# Substitutions in a minibinder against Peptidase E

The target is Peptidase E from Flavobacteriales.

Target sequence: MNLLKASIFAFILPLFMSSAHKYYVSVTQITYVKEKASVQMISRIDIADLEYTLQERYDATIKLTTLDEDPMVNDYIKKYLNQKIDIKINTQNTPFRFIGKEYENDLIVCYLEIENVKSINTIEISNMLLFDLFPKQKNVVKTKINSEANNLIFTTEDQNQYLNFK

Starting binder sequence: SPRKEWRDRMSEGFADIIRDVGRSILEEDSGDSDDDRRRRDFLIDELDRRLDALPDDADDDTILRVLLEVLRM

Modelled complex:
């Protein structure tokens, strides 16, 4: 018993230590394309971190993979992003649509869109992406709206931010 | 494809975005002592140097990894 428990611990401990990161970062670019009445968003997220989170939250069999991926994976990603990212434009809830995704090296690139946005006076962003399992996560949001560029950094301590464009 | 056009538009200048983001993170995380400010300035300079050394066709994953490496120094 003690030898077997020690062997299991010895295998688990190196894996835990080798996967520890000082900083966990995602990057989301948000651009308002007024001539198309479209808010276009690209989120770059670590594949392994998102996969682990989806497995823990929904189903342990979820695999983010370029090989014969279960179509249900998109539904889980849609569900998770909608639960963790909230956008209010001009004080109204504005659900985004999941357009699609691509895998690029260690990143998943998610494309999101809010349609029929005629103007933006204010935008309020809530971003809790990956905070459920990664308390050191930093979610960076770069906005380009009405000729203004802003860098927003979301943490477990600062999950909601507001911009006013007059 | 509309998605490809969309990605091409938004992916332009990603190294510049990461440079701005990295500066913001390093400034936010810095303490107020002289040593803290010297470390911050060093890390900002190092980030700039590493991003400038990347080939023009570096992909976004490579660019993001430069940021993560500097943040972990």

All structures and binding outcomes here are computed predictions, not laboratory measurements.

## Leu71Tyr

Q: What happens when Leu71, near the binder's C-terminus, becomes tyrosine?

A: Predicted binding stays about the same. Like leucine, the tyrosine rests against target Tyr23, and it also reaches target Lys138. The wider contact brings no clear advantage, so the starting design remains the best so far.

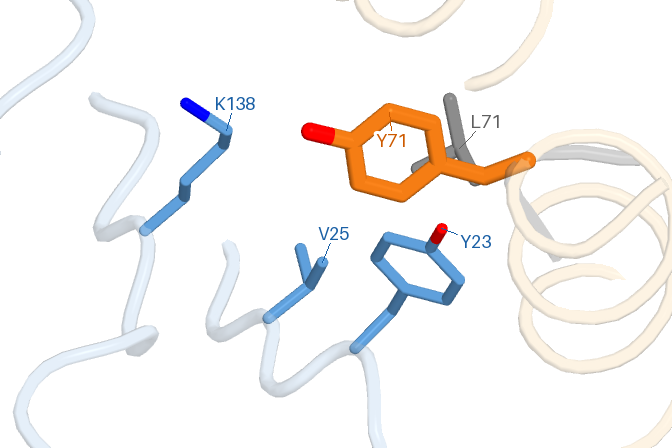
Leu71Tyr, with the old side chain in gray, the new one in orange, and target Tyr23, Val25 and Lys138 in blue. The close-ups each come from a single predicted structure, whose polar contacts are dashed; only those that persist from model to model count as bonds in the text.

## Arg9Leu

Q: How does leucine fare in place of Arg9 in the binder's first helix?

A: The substitution is predicted to be harmless, but is not kept. Arginine hydrogen-bonds to target Gln40 while lying near the like charge of target Lys36, whereas leucine only grazes Gln40. Losing the bond and relieving the repulsion may cancel out.

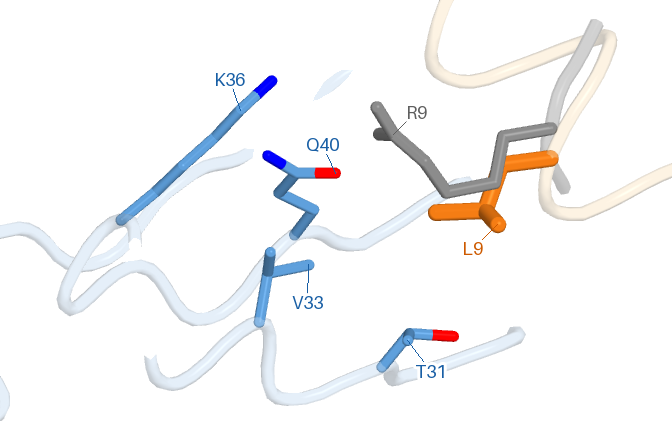
Arg9Leu beside target Thr31, Val33, Lys36 and Gln40.

## Glu28Asp

Q: Does shortening Glu28 to aspartate in binder helix 2 matter?

A: By the score, the variant is level with the best design so far, which stands. Glutamate only brushes target Ile153, and aspartate has no lasting target contact, so there seems to be little to lose.

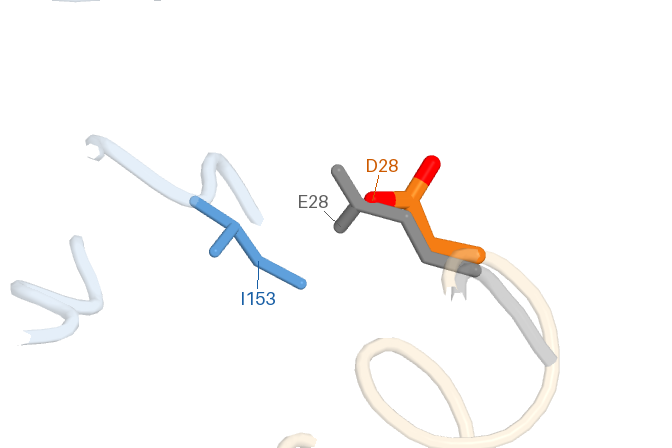
Glu28Asp with target Ile153.

## Leu71Phe

Q: What does phenylalanine do at binder position 71?

A: It leaves expected binding about unchanged, and leucine stays. The ring keeps the contact with target Tyr23 and adds target Val25. Elsewhere the changes are mixed: for example, binder Arg3 gains a salt bridge to target Glu102, while binder Asp20 loses its bridge to target Lys142. Neither aromatic replacement outperforms leucine.

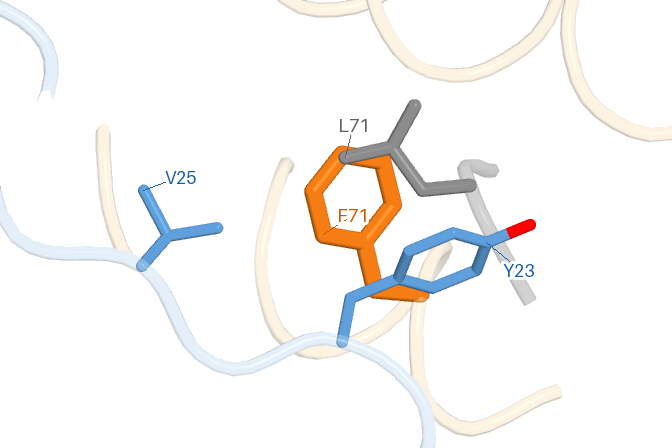
Leu71Phe next to target Tyr23 and Val25.

## Asp20Glu

Q: What follows from lengthening Asp20 to glutamate in binder helix 2?

A: The change is predicted to be neutral and is not adopted. Either acid forms a salt bridge with target Lys142, so the extra methylene preserves the same chemistry.

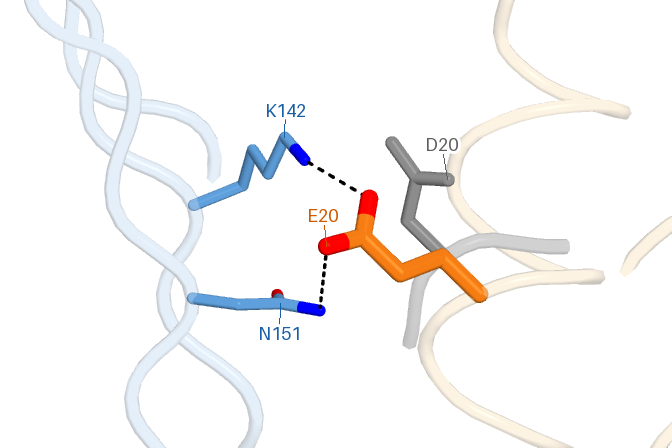
Asp20Glu with target Lys142 and Asn151.

## Arg7Lys

Q: How does lysine compare with Arg7 in binder helix 1?

A: The two are about equal by the score, and arginine is retained. Arginine forms salt bridges with target Glu102 and Glu104 and hydrogen-bonds to target Tyr111, but sits near the positive target Arg44. Lysine keeps the Glu102 bridge and still touches Tyr111. Shedding the repulsion may offset its lost polar bonds.

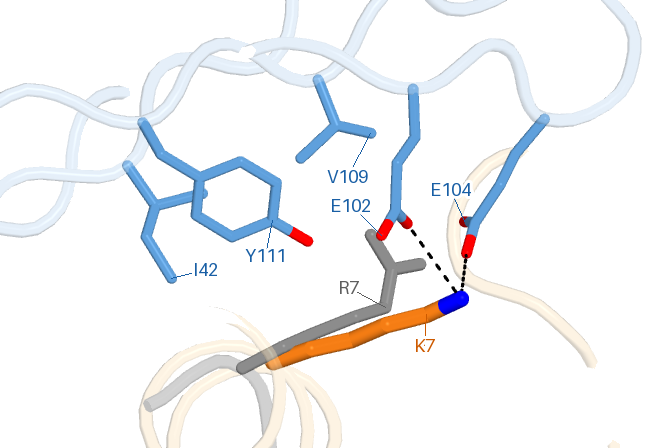
Arg7Lys among target Ile42, Glu102, Glu104, Val109 and Tyr111.

## Phe14Ser

Q: What is the effect of replacing Phe14, in binder helix 2, with serine?

A: This is predicted to weaken binding, so phenylalanine stays. Its ring lies against target Arg44, whereas the serine variant cannot be placed reliably on the target. Losing the ring's broad surface is a plausible cause, but there are no dependable new contacts to examine.

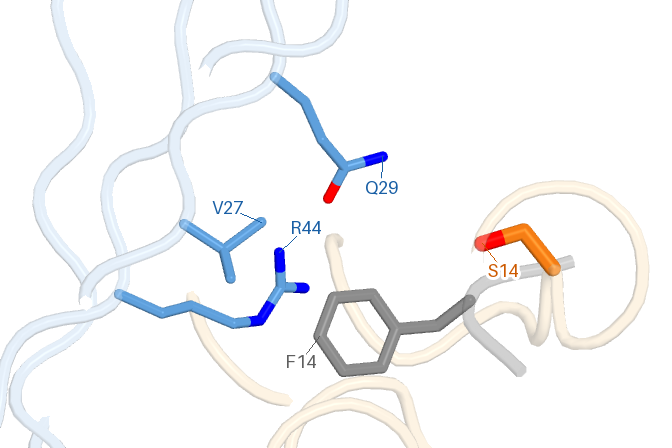
Phe14Ser, with the variant overlaid on the earlier design's pose, near target Val27, Gln29 and Arg44.

## Phe14Asp

Q: And if binder Phe14 becomes aspartate?

A: The variant is expected to bind about as well as the best design so far, and is not carried forward. The ring's contact with target Arg44 disappears, and aspartate only skims target Lys142. However, the binder shifts, and its Ser11 and Glu12 gain backbone hydrogen bonds with target Lys144. This new arrangement may compensate for the missing ring.

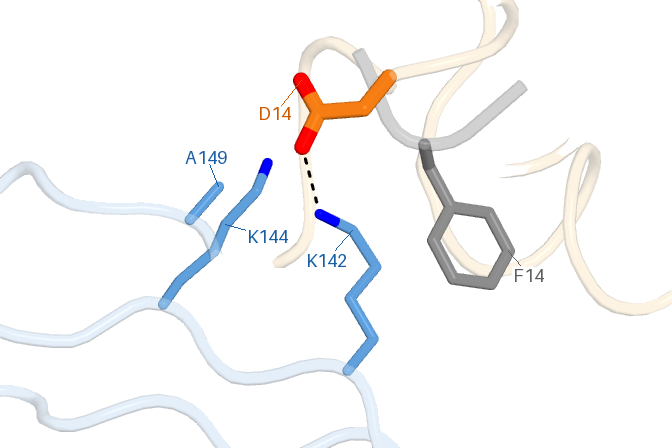
Phe14Asp, with the old binder overlaid on the new pose, near target Lys142, Lys144 and Ala149.

## Ser24Arg

Q: What happens when Ser24 in binder helix 2 becomes arginine?

A: The substitution is predicted to strengthen binding, and this variant becomes the best design so far. Serine scarcely reaches target Asn151 and Ile153, while arginine hydrogen-bonds to the backbone of Asn151 and lies along Ile153. Binder Val21 also gains contact with Ile153.

Arginine's long stem and hydrogen-donating tip probably span a gap that serine cannot. That appears to outweigh losses elsewhere, including the salt bridge from binder Asp20 to target Lys142.

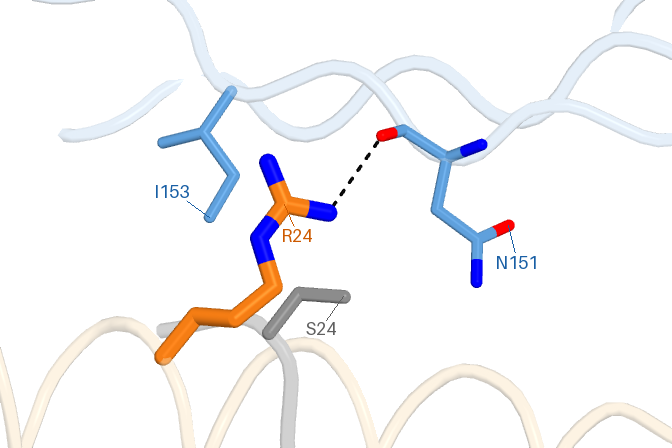
Ser24Arg beside target Asn151 and Ile153.

## Glu12Asp

Q: With Arg24 in place, what does changing the binder's loop residue Glu12 to aspartate do?

A: Predicted binding hardly moves, and glutamate remains. Neither side chain holds a persistent target contact in this design, and the negative charge is conserved.

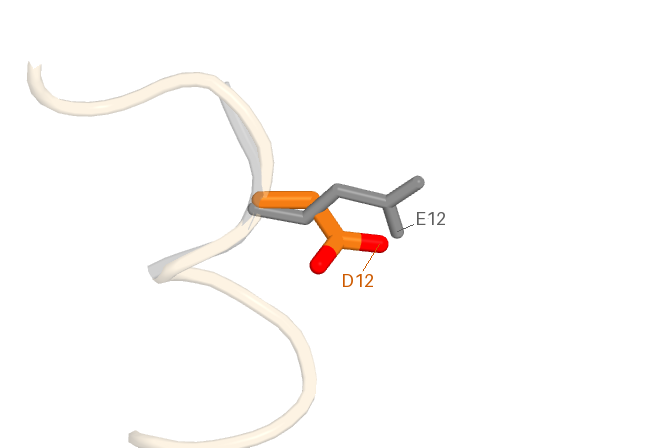
Glu12Asp, with no target residue near enough to draw.

## Arg65Gln

Q: How does the binder respond to glutamine in place of Arg65 in helix 4?

A: The swap is predicted to be harmless, though it is not kept. The salt bridge to target Asp106 gives way to a faint touch, while binder Arg3 gains a hydrogen bond to the backbone of target Lys101. Either the bridge contributes little or the new bond may make up for it.

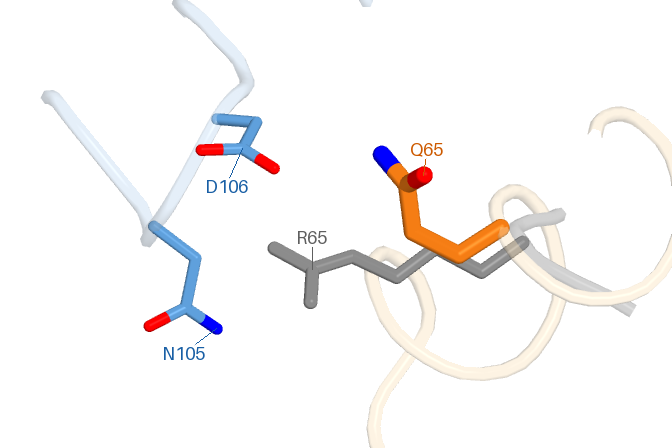
Arg65Gln near target Asn105 and Asp106.

## Asp61Thr

Q: What comes of exchanging Asp61 for threonine in binder helix 4?

A: The variant is far superior by the score and becomes the best design so far. Aspartate sits against target Asn105 and Leu107. Threonine keeps the Leu107 contact, nestles against target Glu104, and hydrogen-bonds to both Glu104 and target Arg44.

This patch of the target includes the acids Glu104 and Asp106. A neutral hydroxyl, able to donate and accept hydrogen bonds, probably suits it better than another negative charge.

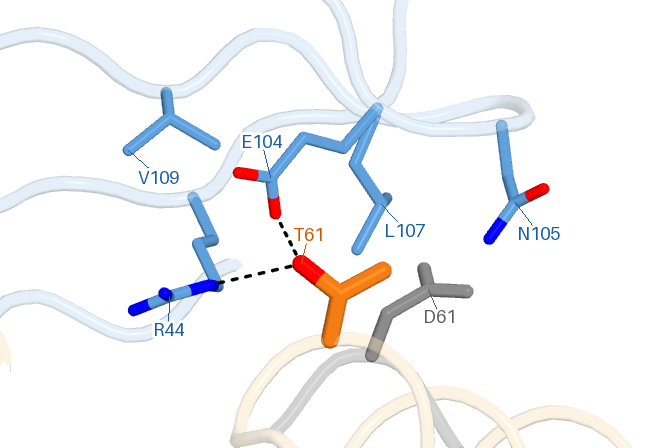
Asp61Thr among target Arg44, Glu104, Asn105, Leu107 and Val109.

## Ile17Thr

Q: In the binder carrying Arg24 and Thr61, what does threonine do in place of Ile17 in helix 2?

A: It is predicted to be helpful, and the variant takes over as the best design so far. Isoleucine leans on target Lys142. Threonine preserves that contact and also meets target Asn151, forming a hydrogen bond that isoleucine's side chain cannot make.

A small polar group seems to suit these polar neighbors. New links elsewhere may contribute too: binder Glu12 forms a salt bridge with target Lys144, and binder Asp60 hydrogen-bonds to target Gln29.

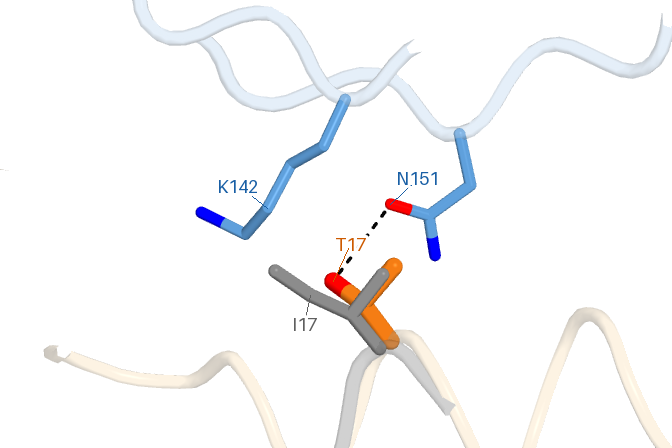
Ile17Thr with target Lys142 and Asn151.

## Asp60Tyr

Q: How does tyrosine fare in place of Asp60, early in binder helix 4?

A: It is predicted to weaken binding greatly, so aspartate stays. The hydrogen bond to target Gln29 is lost, and the ring settles against target Arg44. That arginine in turn loses its hydrogen bond with binder Thr61 and its contact with binder Leu64. The bulky ring probably disrupts this network, and new packing nearby does not appear to repay the cost.

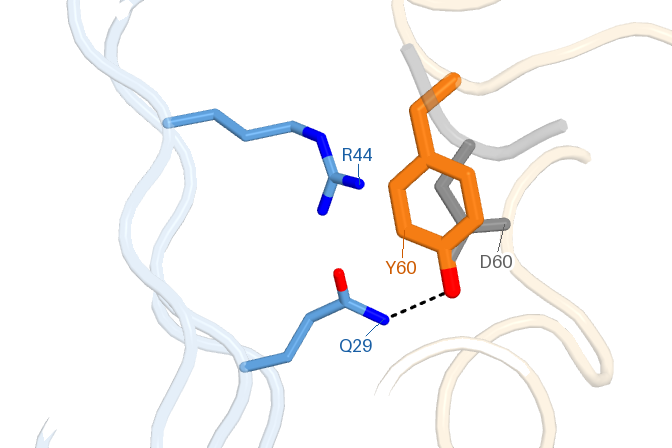
Asp60Tyr beside target Gln29 and Arg44.

## Asp20Gln

Q: What if binder Asp20 becomes an uncharged glutamine?

A: No real change in binding is predicted, and aspartate is retained. In the best design so far, Asp20 hydrogen-bonds to target Asn151, and glutamine does the same. The negative charge therefore seems dispensable here.

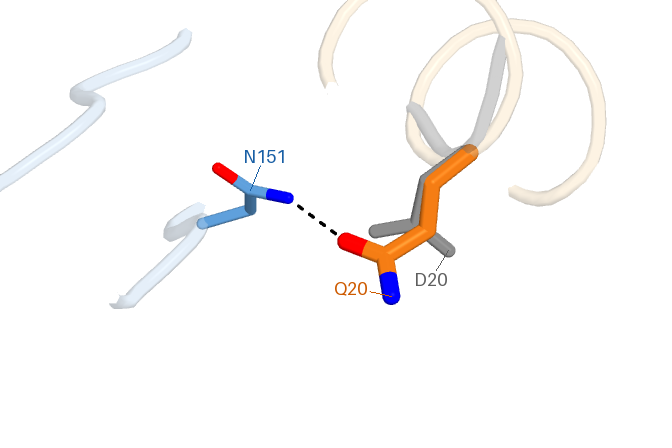
Asp20Gln with target Asn151.

## Glu5Ile

Q: What is the effect of isoleucine in place of Glu5 in binder helix 1?

A: The variant is expected to be a comparable binder and is not adopted. Glutamate forms a salt bridge with target Lys36, whereas isoleucine makes no sustained target contact. Binder Arg9 also ceases to sit near the like charge of Lys36, which may balance the loss.

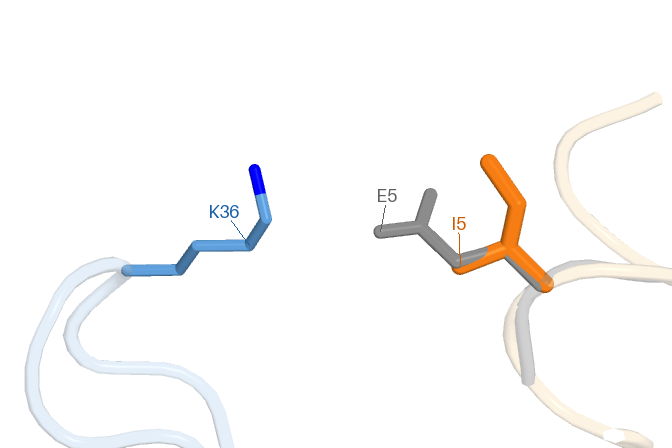
Glu5Ile near target Lys36.

## Phe14Val

Q: How does valine compare with phenylalanine at binder position 14?

A: The variant is expected to be a much weaker binder, and phenylalanine is kept. In the best design so far, the ring covers target Val27 and Gln29. Valine loses these contacts and only brushes target Lys142, although binder Asp60 gains a salt bridge to target Arg44.

Hydrophobicity without the ring's reach seems insufficient. Small residues are not always penalized, since aspartate is tolerated in the starting design, but that variant gains backbone hydrogen bonds that this one does not.

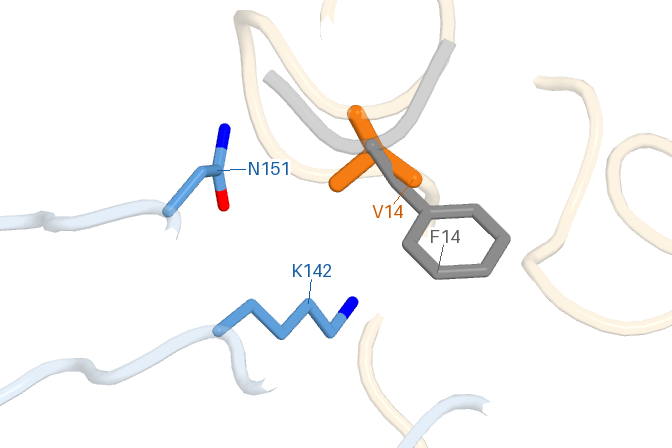
Phe14Val, with the old binder overlaid on the new pose, near target Lys142 and Asn151.

## The design with Ile17Thr, Ser24Arg and Asp61Thr

The best design overall carries these three substitutions. It is far superior to the start by the score, and its interface is predicted with confidence.

Final binder sequence: SPRKEWRDRMSEGFADTIRDVGRRILEEDSGDSDDDRRRRDFLIDELDRRLDALPDDADDTTILRVLLEVLRM

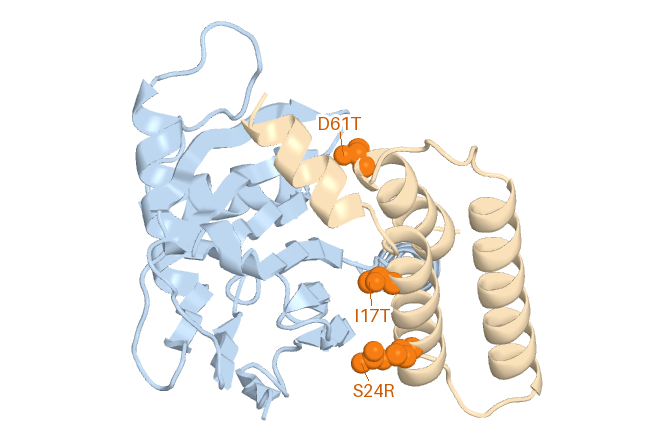
The final complex, with the target in pale blue, the binder in pale orange, and the side chains that differ from the start as orange spheres.

## What the predictions favor for this target

The modelled interface rests on large nonpolar binder side chains. Trp6 and Met10 cover the area around target Gln40 and Ile42, Val21 meets target Val140 and Ile153, and Leu64 and Leu68 lie over target Val27 and Val25. These positions are not varied, so their importance is inferred from contacts alone. At binder position 14, none of the replacements tried improves on phenylalanine.

Around this packing, the predictions favor side chains that can reach a hydrogen-bonding partner. The largest gain comes from a small, neutral threonine at binder position 61, facing target Arg44 and Glu104. Threonine at 17 and a long arginine at 24 are also favored, both engaging target Asn151, and aspartate at 60 suits target Gln29. Binder positions 5, 7, 9, 12, 20, 28, 65 and 71 tolerate the substitutions tried without clear benefit.

The predictions argue against aspartate at binder position 61, a bulky tyrosine at 60, and trading the ring at 14 for serine or valine.